A surface that mixes exposed charges with small nonpolar patches poses a chemical problem: a binder has to cover the greasy side chains while replacing the water it strips from the charged ones. The site here, formed by helices and loops of ribosome-binding factor A from Corynebacterium urealyticum, was such a surface, and mostly acidic.

The target sequence was: MADNARAARMAKRIQQIVAVAIEREIKDPRLEYVTITDTRMTGDLHDASVFYTVRGASIDEEPDVPLAAAALESAKGQLRKIVGDQLSVRFTPTLSFVHDTVPEASAHMEKLLAEARAKDEAVRAQAAQAKPAGEANPYKERN

The starting binder was an antibody Fv: VH: QVQLVQSGAEVKKPGASVKVSCKAFGYTLTTYDTHWVRQAPGQGLEWVGWIKRDSGETNYAQKFQGRVTMTRDTSISTAYMELSRLRSDDTAVYYCARYNPANPRNDIWGQGTMVTVSS VL: DIQMTQSPSSVSASVGDRVTIACRASESINDFLNWYQQRPGKAPQLLIYAAFLLRSGVPSRFSGSGSGTDFTLTINSLQPEDFATYYCQQFYSSSWTFGGGTKLEIK

Predicted structure:
Amino acid sequence: MADNARAARMAKRIQQIVAVAIEREIKDPRLEYVTITDTRMTGDLHDASVFYTVRGASIDEEPDVPLAAAALESAKGQLRKIVGDQLSVRFTPTLSFVHDTVPEASAHMEKLLAEARAKDEAVRAQAAQAKPAGEANPYKERN
Amino acid sequence: QVQLVQSGAEVKKPGASVKVSCKAFGYTLTTYDTHWVRQAPGQGLEWVGWIKRDSGETNYAQKFQGRVTMTRDTSISTAYMELSRLRSDDTAVYYCARYNPANPRNDIWGQGTMVTVSS
Amino acid sequence: DIQMTQSPSSVSASVGDRVTIACRASESINDFLNWYQQRPGKAPQLLIYAAFLLRSGVPSRFSGSGSGTDFTLTINSLQPEDFATYYCQQFYSSSWTFGGGTKLEIK
């Protein structure tokens, strides 16, 4: 009803505020790979659930979701203040962060990891031939 | 297999310079910060400086400012630390280490390079 | 510079004991604190990051806590492989600083 429409508008506003704040105001390098994906509100407008995804440092590395969660929790108070300042409402909603797992992102990540493993195998084969200085033995480590 | 392999031990006289190499295997050098940390015999860890992932920006500990230069050559996946005007209290094991604050669990350290400065 | 003060500088303990190591920052570093383990003759290894997150493969007998200026590393039920030197390290600033280290020795 009217409460659902109002909650949806506020959730979208909060999502935009939080996404921009993480990029421009929060000085925490642990958030470098975090993306805000969705935000949902309770009908009484007291609680906001902010959904996020995390990527790895490279295509062959798993995301560090616990680290991202710790960084978001550390920033929660500052983020709530920024939201409150921009919304101009009587009660600023509490923020909760929820890791958003997307099956399509997981399947894409698995494909990229397969490509990275093939590339990494080639690099390791070269590394096995590139012994440290002073190595005179022509016998190689097994790959 | 991801690893960092450093150049061999060095013996230097006071006033000389040393250049320690750190070759990266199994990853792209510019996806991680490369830090240099030293440890004098029987002493704790002391940060020397770093070269930042992507940009290559450097930052050095105040006590080494003006005596240390950190570079990298991405074409051979190698980072370097050069320390000039060596003193006897520069005697230490010098480590390189990769680090990314957005994924620190993947840190890797080199085996260390002993630099001995004696007259 | 942010100074990191570690205590005690050494501790003697027996297998099975509980040990707590303290680290104090000269100013607030929030939770931007790492713990490293260093065995004799080896490079340091990251043990705990962001004050309390265990690196993959680190046993659950290790735990970290704290925020702001005061941090602790706790080892429950010490094992023979835990005898090493432990360092805290802040990454709040662009310049790292390490604590002085705590040597954990077998009694």

Heavy-chain residues carry the prefix H:, light-chain residues L:, and target residues none, with numbering sequential along each chain. All structures and binding effects came from computation rather than experiment.

At the start, the heavy chain's third loop, CDR-H3, lay across Pro29, Arg30, Tyr33 and the stretch from Glu61 to Leu67. H:Arg53 paired with Glu32, and L:Asp31 with Arg30. Each step was made on the best design so far, the current lead, and judged against it.

The first step changed H:asparagine 103 to serine and H:arginine 105 to glutamine, and predicted binding was stronger. Serine preserved the hydrogen bond to Glu61. Glutamine only grazed Asp64, giving up arginine's salt bridge there and its hydrogen bonds to the backbone of Glu62 and Pro63. The binder shifted, but these contacts did not explain the gain. Both changes were kept.

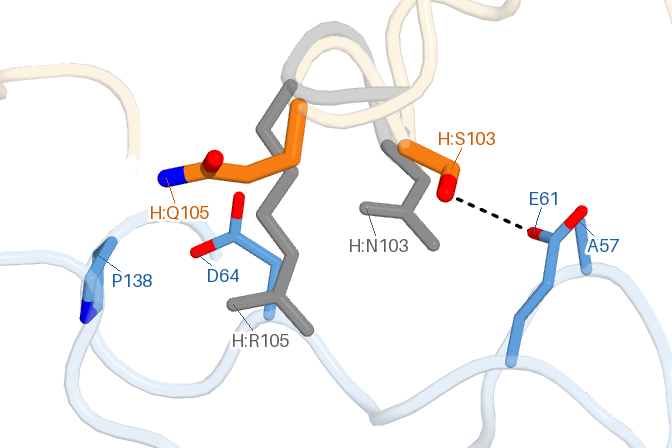
H:asparagine 103 to serine and H:arginine 105 to glutamine near Glu61 and Asp64, with old side chains gray, new ones orange and target residues blue. Each close-up shows one of several predicted models, with close polar atoms joined by dashes; some don't hold up in repeat predictions, and the text doesn't count them.

Changing L:leucine 53 to tyrosine and L:serine 56 to phenylalanine was predicted to be severely harmful. L:Leu53 had rested against Pro66 and Leu67, whereas L:Ser56 had no regular partner. The variant could not be placed reliably, so crowding by the tyrosine ring was only one possible cause.

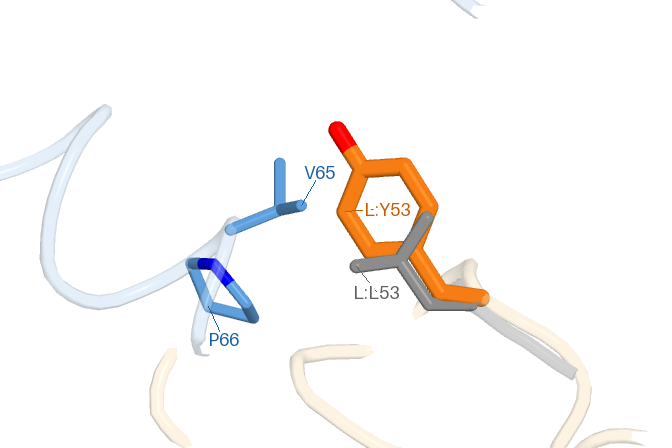
L:leucine 53 to tyrosine, with Val65 and Pro66.

Next, L:phenylalanine 52 to tyrosine was predicted to be neutral. Packing against Ala70 dwindled to a light touch, while the shifted heavy-chain framework met Gln126 and Pro132 in the target's C-terminal region. The current lead stood.

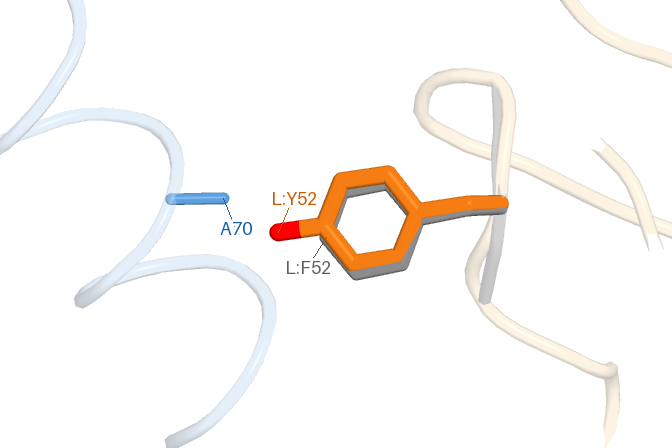
L:phenylalanine 52 to tyrosine beside Ala70.

With H:arginine 53 to histidine and L:serine 95 to proline, the design was far less likely to bind, by the model. No dependable complex emerged. L:Ser95 had made no lasting contact, but H:Arg53 had supplied the salt bridge to Glu32, which a shorter, mostly uncharged histidine would probably fail to replace.

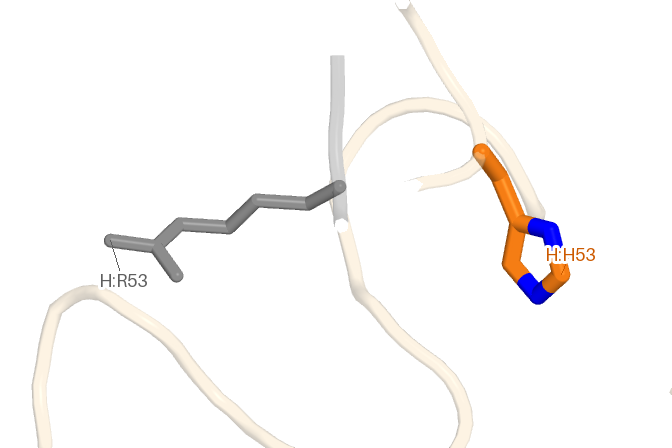
H:arginine 53 to histidine, with no target residue near enough to draw.

The change of H:threonine 31 to aspartate made predicted binding weaker. Threonine had no consistent partner, and aspartate merely brushed Ala57 and Ser58. Added negative charge near an acidic loop may have been the cost, despite a new hydrogen bond from L:Gln45 to Tyr139.

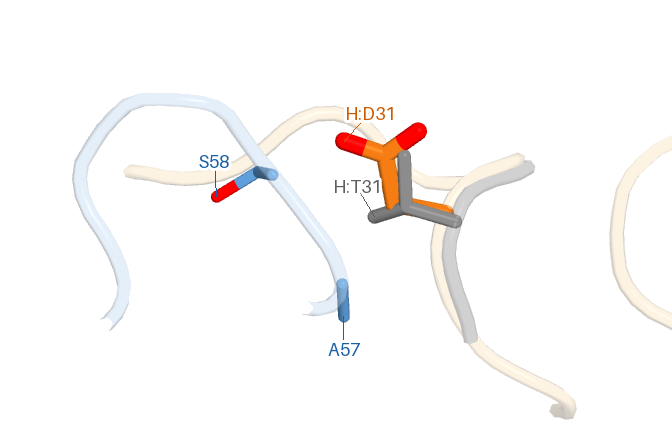
H:threonine 31 to aspartate near Ala57 and Ser58.

The following step combined H:aspartate 107 to alanine, L:phenylalanine 52 to tyrosine and L:serine 95 to proline. The modelled interface improved, and all three were carried forward. The contacts offered no explanation: positions H:107 and L:95 engaged the target neither before nor after, L:Tyr52 loosened the packing on Ala70, and H:Ser103 lost its bond to Glu61 as the binder moved. Removing a negative charge may have suited this acidic site, but that change was never tested alone. The tolerance of L:Pro95 here did cast suspicion on H:His53 in the earlier pair.

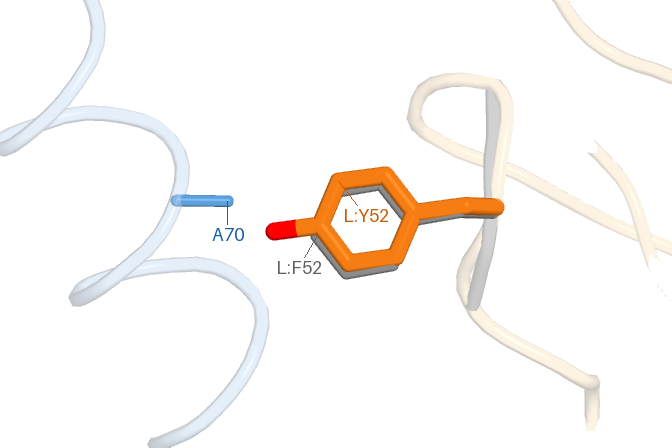
L:phenylalanine 52 to tyrosine, shown with Ala70.

On that background, H:proline 104 to leucine was predicted to be beneficial, and it joined the current lead. Both residues packed against Leu67, but leucine added a backbone hydrogen bond to Asp64. Proline lacks an amide hydrogen and restricts its backbone, so replacing it plausibly let the loop make this bond. In the adjusted complex, H:Ser103 regained Glu61, H:Tyr32 met Ala57 and H:Asn100 settled against Tyr33, although the light chain lost some packing on Asp28 and Arg30.

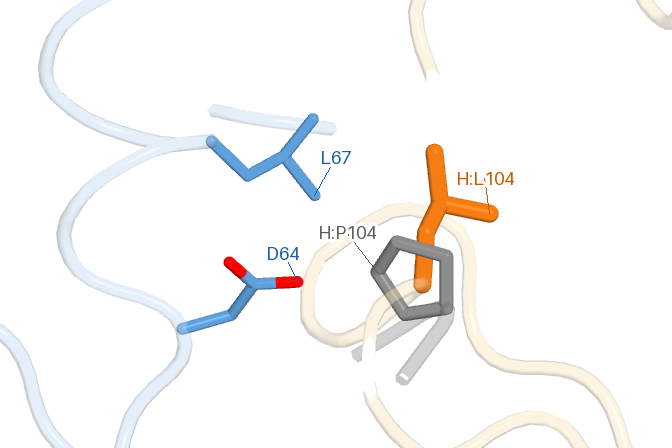
H:proline 104 to leucine beside Asp64 and Leu67.

After H:threonine 31 to serine and H:serine 103 to leucine, predicted binding was much weaker. H:Thr31 had only skimmed Ala57, while H:Ser103 had given Glu61 a hydrogen bond that a leucine side chain cannot make. That loss was a likely contributor, though there was no trustworthy structure to inspect.

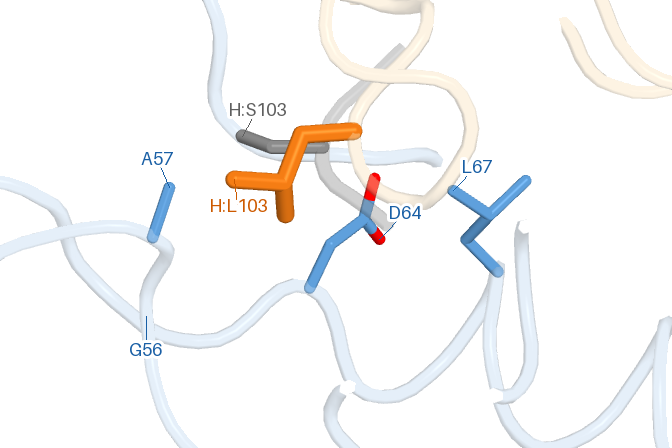
H:serine 103 to leucine among Gly56, Ala57, Asp64 and Leu67.

Changing H:histidine 35 to tryptophan was predicted to be harmless, but brought no advantage and was not kept. Neither residue held the target. A shift paired H:Arg98 with Glu61 while bringing H:Asp54 close to Glu32, an attraction and a repulsion that may have cancelled.

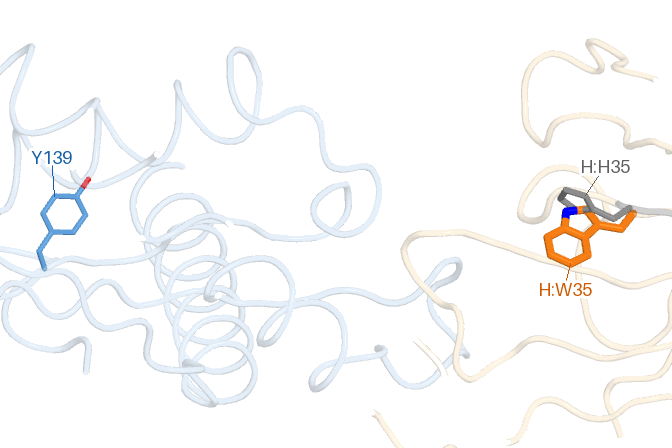
H:histidine 35 to tryptophan, with Tyr139.

Three changes then came together: H:threonine 31 to asparagine, H:serine 103 to leucine and H:glutamine 105 to arginine. The modelled interface deteriorated. H:Asn31 packed against Ala57, H:Leu103 against Tyr33, Gly56, Ala57 and Pro63, and H:Arg105 added hydrogen bonds to the backbone of Pro63 and Asn143. Glu61, however, lost its serine partner and its packing with H:Asn106, and H:Asp54 approached Glu32. The new contacts apparently did not repay the poorer surroundings of these carboxylates.

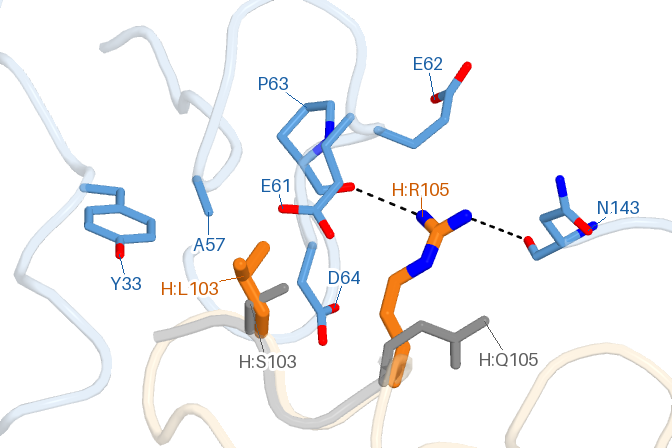
H:serine 103 to leucine and H:glutamine 105 to arginine, with Tyr33, Ala57 and Glu61 through Asp64.

With L:serine 93 to methionine, predicted binding stayed about the same. Serine had no stable contact, whereas methionine reached Lys140, and the repositioned heavy chain met Pro132, Pro138 and Tyr139. These C-terminal contacts brought no evident benefit, and the change was dropped.

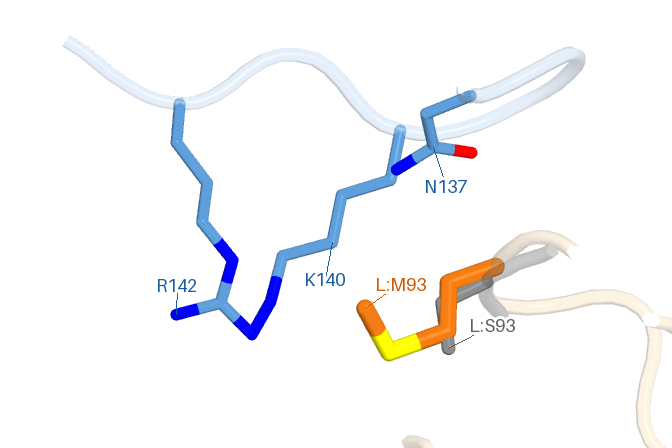
L:serine 93 to methionine near Asn137, Lys140 and Arg142.

The combination of H:aspartate 33 to tryptophan, H:tryptophan 50 to lysine and L:tyrosine 49 to lysine was predicted to be strongly deleterious. The model found no convincing arrangement. Of the original residues, only L:Tyr49 had consistently engaged the target, hydrogen-bonding to Asp64 and lying against both it and Leu67. Losing that ring may have mattered, but so may disturbing the heavy-chain loops.

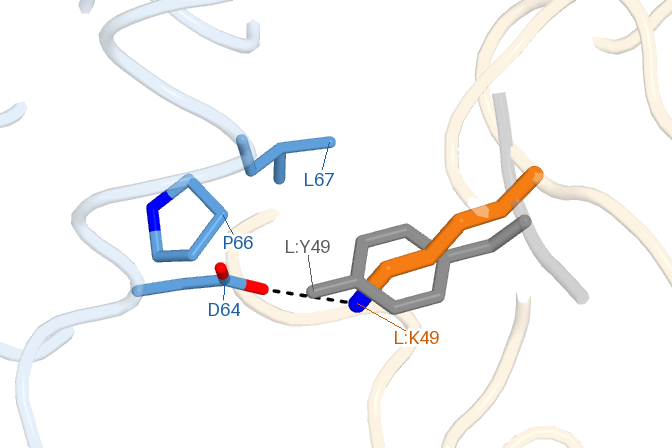
L:tyrosine 49 to lysine beside Asp64, Pro66 and Leu67.

Changing H:proline 101 to glutamine and H:leucine 104 to proline left the design less likely to bind, by the model. The two positions still covered Pro29 and Leu67, respectively, but the backbone bond to Asp64 vanished, as did the three other contacts that had arrived with leucine. This mirror image pointed to the restored proline, without clearing the glutamine.

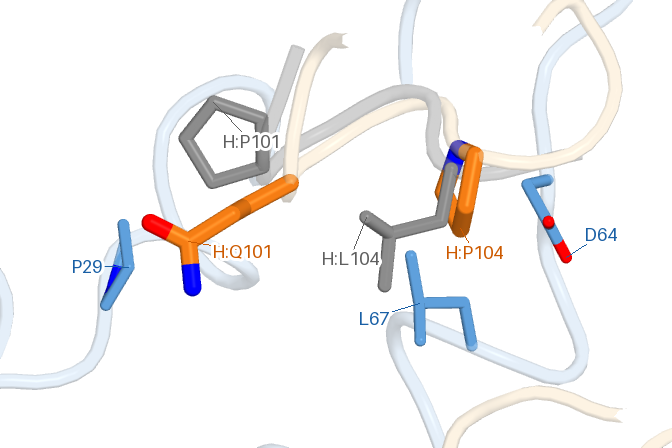
H:proline 101 to glutamine and H:leucine 104 to proline, with Pro29, Asp64 and Leu67.

By itself, H:glutamine 105 to histidine was predicted to be neutral. Histidine retained the backbone bond to Asp64, added hydrogen bonds to Asp64 and the Glu62 backbone, and packed against Glu61 and Asp64. H:Tyr32 lost its own packing on Glu61, perhaps offsetting the additions. Glutamine stayed.

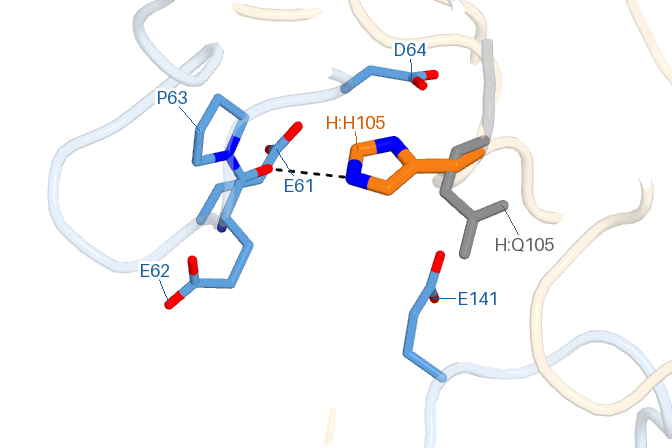
H:glutamine 105 to histidine alongside Glu61 through Asp64.

Together, H:tyrosine 99 to methionine, H:asparagine 100 to tryptophan and L:serine 94 to glutamate made the modelled interface deteriorate sharply. Only position H:100 was in regular contact, and tryptophan traded the hydrogen bond to Tyr33 for one to Glu32 while packing on both. Its bulk may have displaced the binder, since H:Tyr32 lost its packing on Ala57 and Glu61, and H:Leu104 its bond to Asp64.

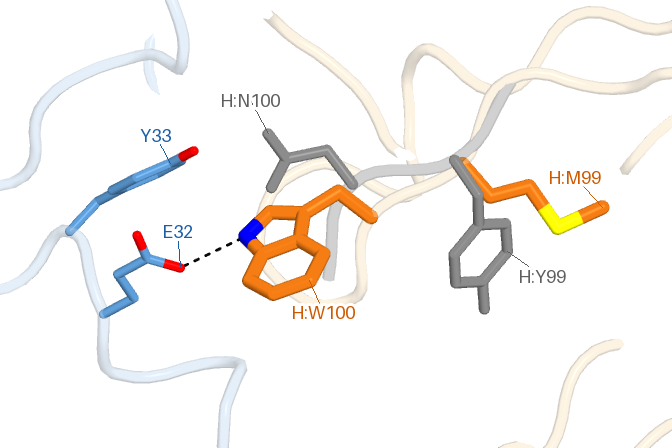
H:asparagine 100 to tryptophan and H:tyrosine 99 to methionine, with Glu32 and Tyr33.

The best design overall came from the seventh step and carried H:Ser103, H:Leu104, H:Gln105, H:Ala107, L:Tyr52 and L:Pro95. Its predicted binding was much stronger than at the start, and its interface was modelled with confidence.

Its sequence was: VH: QVQLVQSGAEVKKPGASVKVSCKAFGYTLTTYDTHWVRQAPGQGLEWVGWIKRDSGETNYAQKFQGRVTMTRDTSISTAYMELSRLRSDDTAVYYCARYNPASLQNAIWGQGTMVTVSS VL: DIQMTQSPSSVSASVGDRVTIACRASESINDFLNWYQQRPGKAPQLLIYAAYLLRSGVPSRFSGSGSGTDFTLTINSLQPEDFATYYCQQFYSSPWTFGGGTKLEIK

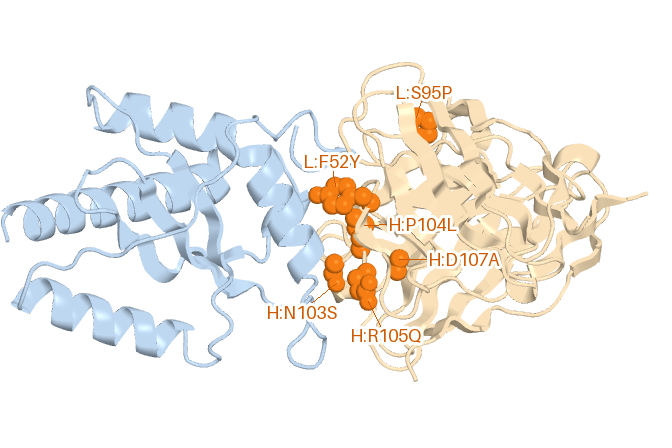
The whole final complex, with the target pale blue, the binder pale orange and the side chains that differ from the start as orange spheres.

The predictions favored meeting the target's acidic loop with neutral hydrogen-bonding groups: H:Tyr32, H:Ser103 and H:Asn106 around Glu61, and L:Tyr49 with the backbone of H:Leu104 and H:Gln105 at Asp64. Leucine in place of proline at H:104 was the only gain traced to a single change, while H:105 accepted glutamine or histidine. Modest nonpolar side chains covered the greasy patches, with H:Leu104 and L:Leu53 at Leu67, H:Pro101 at Pro29, and H:Ala102 joining the polar H:Asn100 at Tyr33. The favored design also kept H:Arg53 opposite Glu32, and L:Asp31 and L:Phe32 against Arg30.

The predictions disfavored an acid at H:31 and proline at H:104. Less certainly, because the changes came in groups, they disfavored large rings at H:100 and L:53, leucine at H:103, and the loss of H:Arg53 or L:Tyr49. Extra contacts with the C-terminal region never accompanied a predicted gain, and the model generally preferred designs that preserved the hydrogen bonds around Glu61 and Asp64.